User: The target is a DUF6876 family protein from Burkholderiaceae: MQDKDTILRDLPNFTGTTHWYRIYPKVLLTDGTKYLADAADAYWLMDAVASHIMGREKVDSFAVVKLDVVGSAAVLTLDDGNGNVFASQDIPFTTFPLDEILVYCEWDGQRWTILLPSEH

The starting minibinder is: QKIKDFSDEKALLERFEGNFESRVEDFKRSIGGKDFEEFLESMREQFERLLELLAEEGIDVDAFRRVFDRAIEELEEELRQ

Computed backbone of the complex, before any changes:
Amino acid sequence: MQDKDTILRDLPNFTGTTHWYRIYPKVLLTDGTKYLADAADAYWLMDAVASHIMGREKVDSFAVVKLDVVGSAAVLTLDDGNGNVFASQDIPFTTFPLDEILVYCEWDGQRWTILLPSEH
Amino acid sequence: QKIKDFSDEKALLERFEGNFESRVEDFKRSIGGKDFEEFLESMREQFERLLELLAEEGIDVDAFRRVFDRAIEELEEELRQ
């Protein structure tokens, strides 16, 4: 696991993606979210996001994901980009190195992609 | 299109096992003797949700369930001592 300062320095460098990483049949990561998962030891976060987004394409093609860390606990929320929260998950224990992270999910007609806002 | 595929059964099993180990390490590092039952319930809820969704995609989830059940049993035995 990389430290907080390293991750915060590196994340803004992801302004687009050249590769996609399929973690479920219909869910991809970008270079930026692959980096986040590797650097923060946070594939569990990508799995949690996927668990709320798979099947959501029947309702909407976009989601905003927020992880807020308070002490050793965190709250994951997903909203539709218009302030309507459709999923929430309490995470009782985490060593996630950042106090918060924001990612987007986009459906392209075939697959969801989990991406950084800076890659959007 | 440069898609690297980590969604076959072997890759999924490896990631589930790795995520389980990561969450166990987080629990062991927590200060204040956090509730083991709350930790297990959180893990089980997410795992079962993922299995349901994978089954809808036609993936045979029995192997995943066996790996998870064994890992939980091993953790429970370890902490009982």

Where do they meet?

Expert: The binder's N-terminal strand pairs with target W20 and R22, while two binder helices cover target Y24, W44, D47 and F93. All structures and binding changes here are computed predictions, not observations.

User: What happens with binder substitutions R to I at position 15, S to T at 22 and E to P at 38?

Expert: This mutant is a far poorer predicted binder, so the starting design remains the current lead. Binder R15 originally forms a salt bridge with target D47. Losing that, or putting proline in a helix, may hurt, but the mutant cannot be placed reliably.

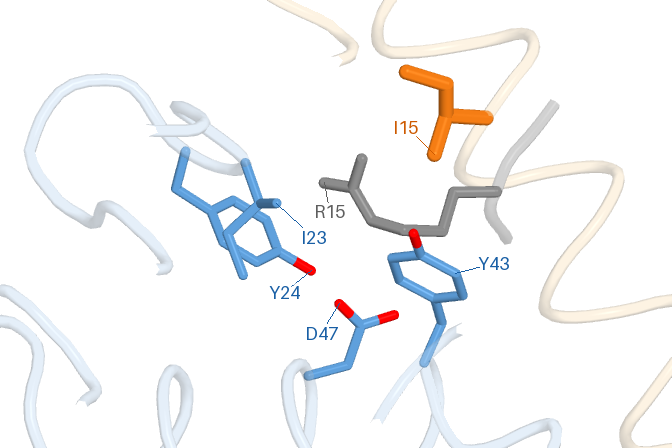
R to I at position 15, overlaid on the earlier pose near target I23, Y43 and D47, with the old side chain gray, the new orange and the target blue. Dashes in these pictures mark polar contacts in a single prediction; only those that persist from model to model count as bonds in the text.

User: And D to E at position 5?

Expert: It is computed to be unfavorable. The salt bridge to target R22 survives, but binder S7 loses its backbone hydrogen bond there. The longer side chain may disturb the strand pairing.

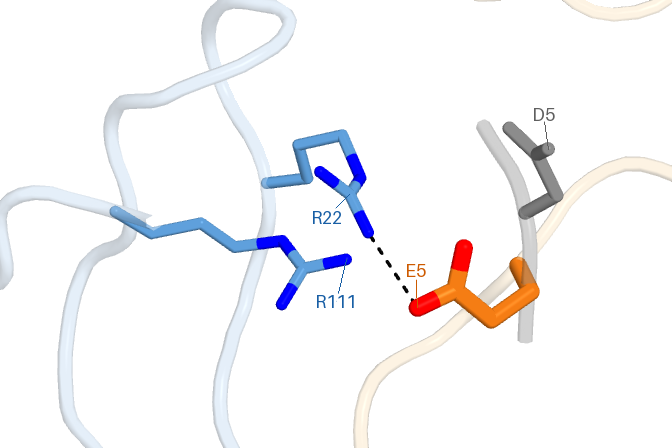
D to E at position 5 near target R22 and R111, with the old binder overlaid on the new pose.

User: What about L to I at position 50?

Expert: It is predicted to stabilize the complex and gives the new lead. Leucine touches target Y24, D47 and S51; isoleucine keeps only D47. However, binder L53 now reaches target Y24 and A50, suggesting that neighboring side chains settle into a better fit.

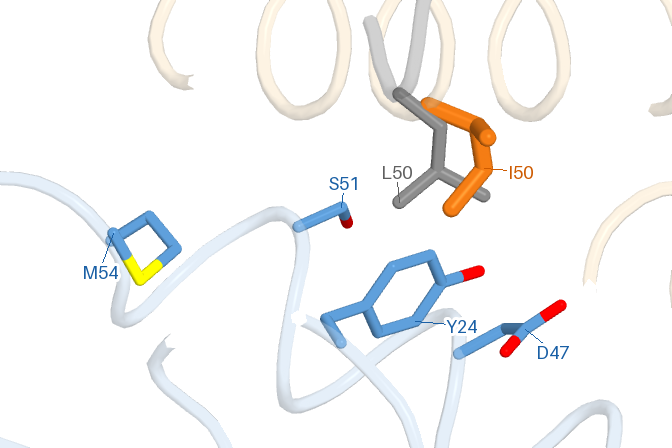
L to I at position 50, with target Y24, D47 and S51.

User: S to G at position 7, S to Y at 42 and L to P at 53?

Expert: Together they make a poorer predicted binder. Tyrosine extends contact from target P92 to I91 and F93, but glycine loses the bond to target R22, and proline gives up target Y24 and A50. Their individual effects cannot be separated.

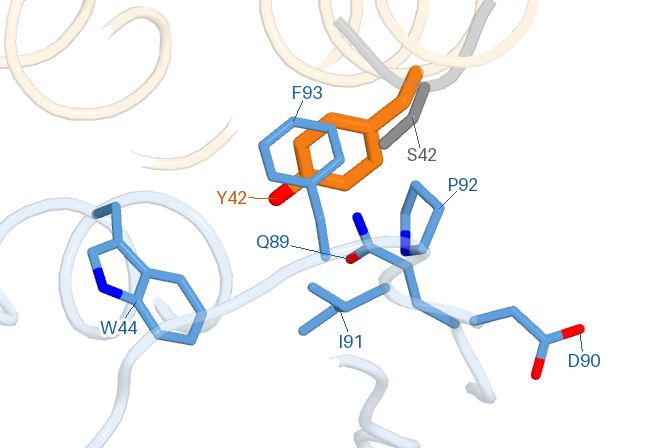
S to Y at position 42, with target I91, P92 and F93.

User: How does R to V at position 49 fare?

Expert: It is predicted to destabilize the complex strongly. Arginine hydrogen-bonds to target S51 and Q89 and lies against H52, whereas valine only touches S51. This site appears to need a long, polar side chain.

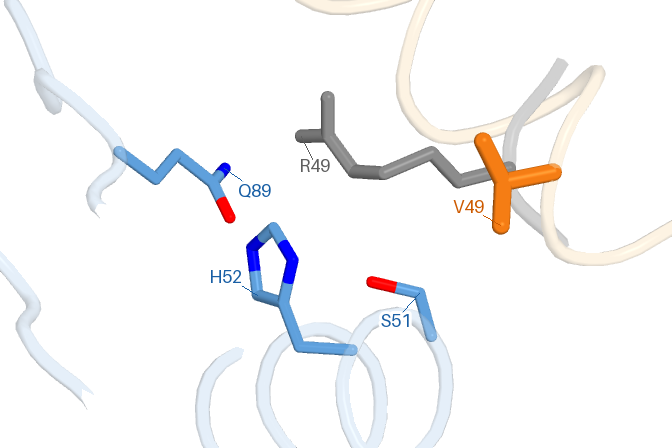
R to V at position 49, with target S51, H52 and Q89.

User: F to D at position 6?

Expert: That is computed to be highly unfavorable. Phenylalanine rests on target Y21 and forms a backbone hydrogen bond with R22. Aspartate does neither, so aromatic packing probably anchors the strand's end.

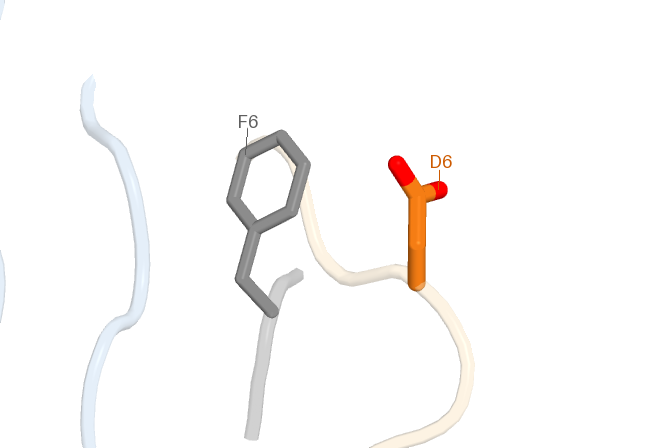
F to D at position 6, with the old binder overlaid on the new pose and no target residue close enough to draw.

User: E to D at position 56?

Expert: Predicted binding is essentially unchanged, and the current lead stays. Neither residue makes lasting contact with the target, which may explain the tolerance.

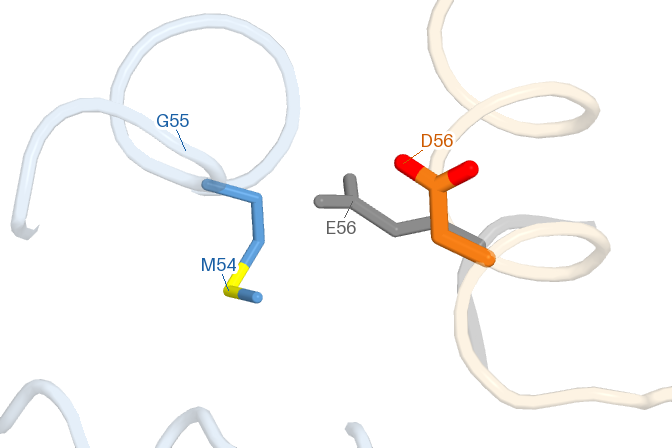
E to D at position 56, with target M54 and G55.

User: What of R to Y at position 15, R to F at 49 and L to M at 54?

Expert: The result is a much poorer predicted binder, with no dependable pose. Aromatic rings may be bad replacements for arginines that hydrogen-bond to the target, though changing the leucine against target Y24 could also contribute.

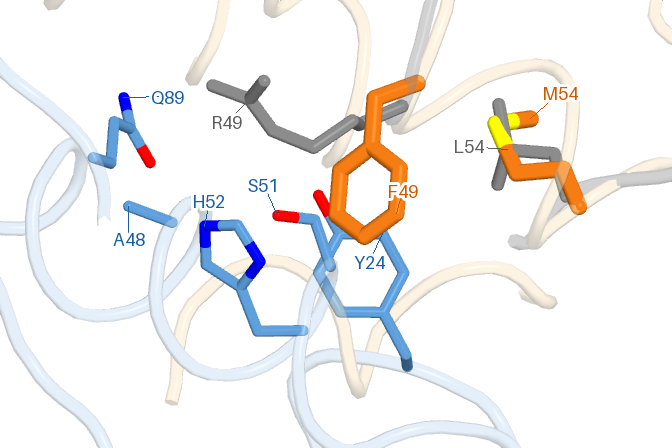
R to F at position 49 and L to M at 54, overlaid on the earlier pose near target Y24, S51 and Q89.

User: K to T at position 2, D to E at 5 and L to V at 54?

Expert: These are predicted to destabilize the complex greatly. All three positions keep their partners, so their own contacts don't explain it. Elsewhere, binder Q46 loses hold of target A48 and Q89.

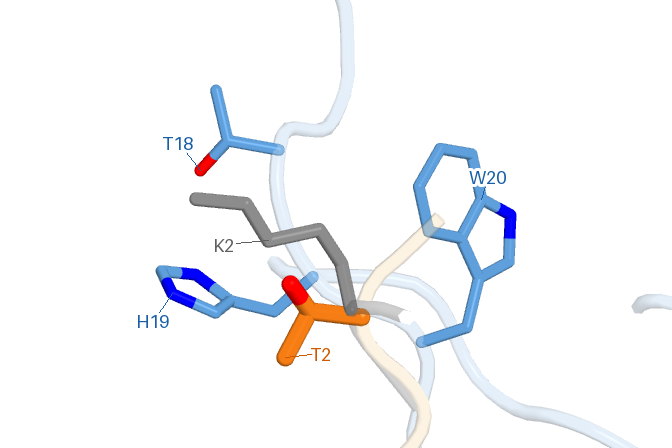
K to T at position 2, with target T18, H19 and W20.

User: E to I at position 38, R to Q at 49 and L to E at 53?

Expert: The combination is computed to be very unfavorable, and its placement is uncertain. Binder L53 normally sits against target Y24, A50 and M54, a largely nonpolar patch where a charge is probably costly. Glutamine may also lack arginine's reach.

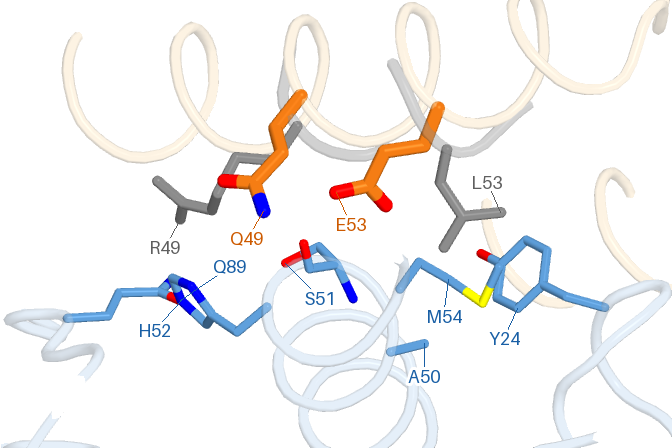
R to Q at position 49 and L to E at 53, overlaid on the earlier pose near target Y24, M54 and Q89.

User: K to P at position 2, D to G at 35 and E to F at 57?

Expert: This mutant is a better predicted binder and becomes the current lead. Phenylalanine keeps glutamate's contacts with target P25 and K26 and adds M54, plausibly extending the hydrophobic interface. Proline preserves the backbone bond to target W20, and glycine just grazes target F93. Binder R15 also regains a salt bridge to target D47, absent in the previous lead. No substitution can be credited alone.

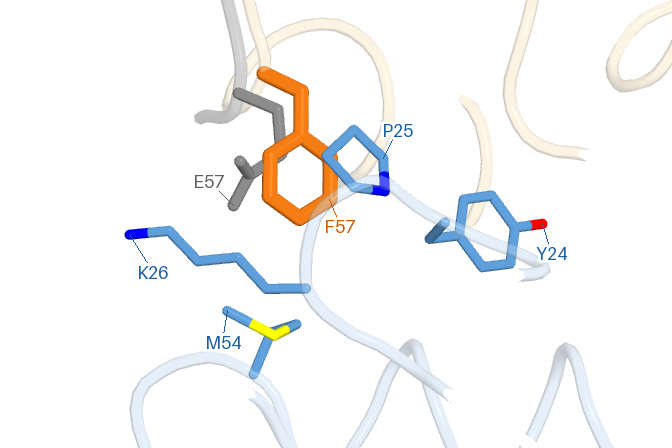
E to F at position 57, with target P25, K26 and M54.

User: L to F at position 12, E to P at 38 and L to I at 54?

Expert: They are predicted to destabilize the complex severely. Binder positions 12 and 54 still touch target Y24, and phenylalanine adds I23, but proline scarcely reaches target P92. Hydrogen bonds to the backbone of target R22 and F93 vanish, perhaps through crowding or helix distortion.

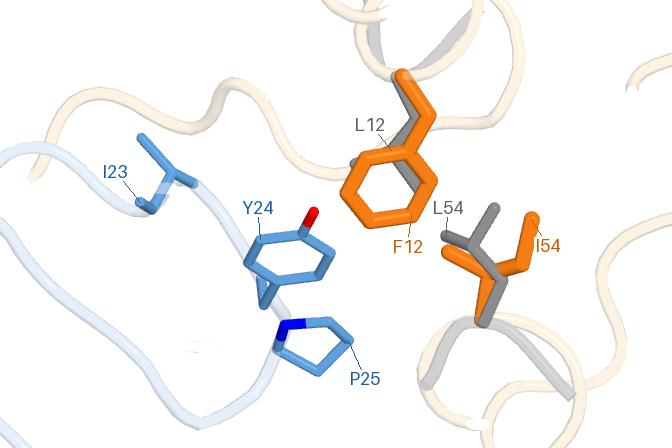
L to F at position 12 and L to I at 54, with target I23, Y24 and P25.

User: How about S to K at position 30?

Expert: It is computed to be unfavorable. Serine only brushes target S72, F93 and T94. Lysine settles against target T95, but binder N19 loses target W44 and binder R15 loses its salt bridge, suggesting that the added bulk shifts the helix.

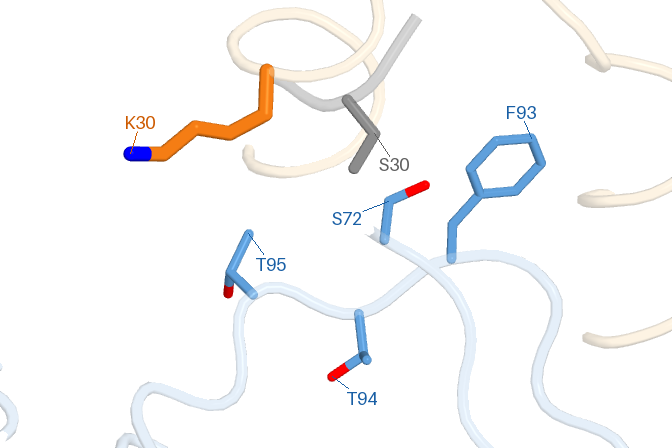
S to K at position 30, with target S72, F93, T94 and T95.

User: F to V at position 6, L to R at 12 and R to I at 49?

Expert: A far poorer predicted binder results, without a trustworthy pose. The original residues meet target Y21, Y24 and Q89, respectively, so several anchors may be weakened at once.

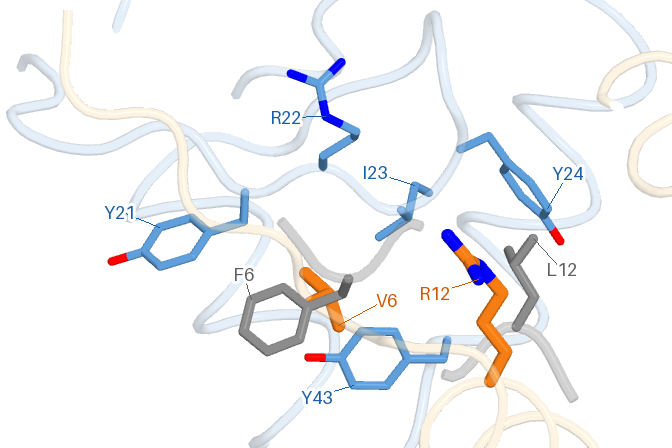
F to V at position 6 and L to R at 12, with target Y21, R22 and Y24.

User: I to E at position 3?

Expert: It is computed to be about neutral and is not kept. Packing against target W20 gives way to salt bridges with target R22 and R111, apparently an even trade.

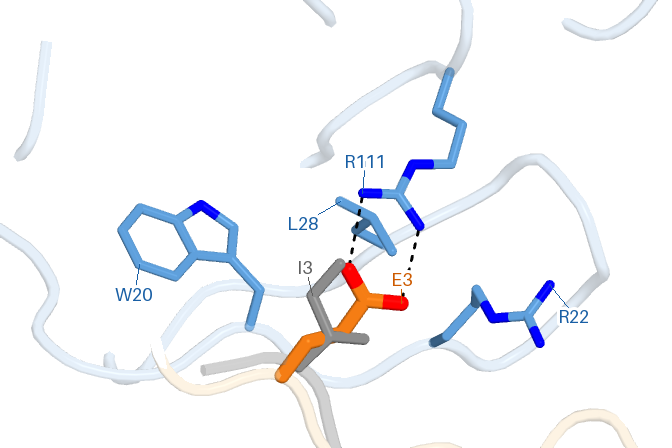
I to E at position 3, with target W20, R22 and R111.

User: R to F at position 23?

Expert: This is predicted to destabilize the complex. Both residues lie against target W44, but phenylalanine cannot supply arginine's hydrogen bond to the backbone of target F93, the likely cost.

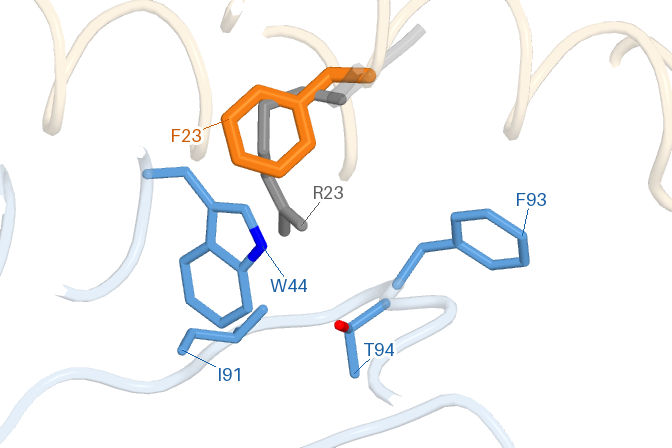
R to F at position 23, with target W44 and F93.

User: Which design comes out best?

Expert: The one carrying K to P at position 2, D to G at 35, L to I at 50 and E to F at 57. It has a confidently modelled interface and is a far better predicted binder than the start: QPIKDFSDEKALLERFEGNFESRVEDFKRSIGGKGFEEFLESMREQFERILELLAEFGIDVDAFRRVFDRAIEELEEELRQ

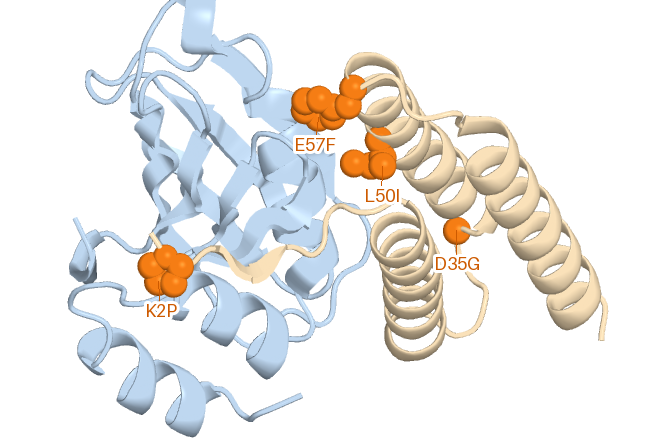
The final complex, with the target pale blue, the binder pale orange and substituted side chains as orange spheres.

User: What does this target want from a binder?

Expert: The predictions favor a strand paired with target W20 and R22, supported by binder D5 and an aromatic F6. They favor long hydrogen-bond donors at binder R23 and R49, and possibly R15, which changes only alongside other positions. Around target Y24 and M54, they prefer a hydrophobic binder face of I50, L53, L54 and F57, though only I50 is assessed alone.

They argue against nonpolar replacements for those arginines, aspartate at binder position 6, longer side chains at 5 and 30 and, less certainly, proline within the helices.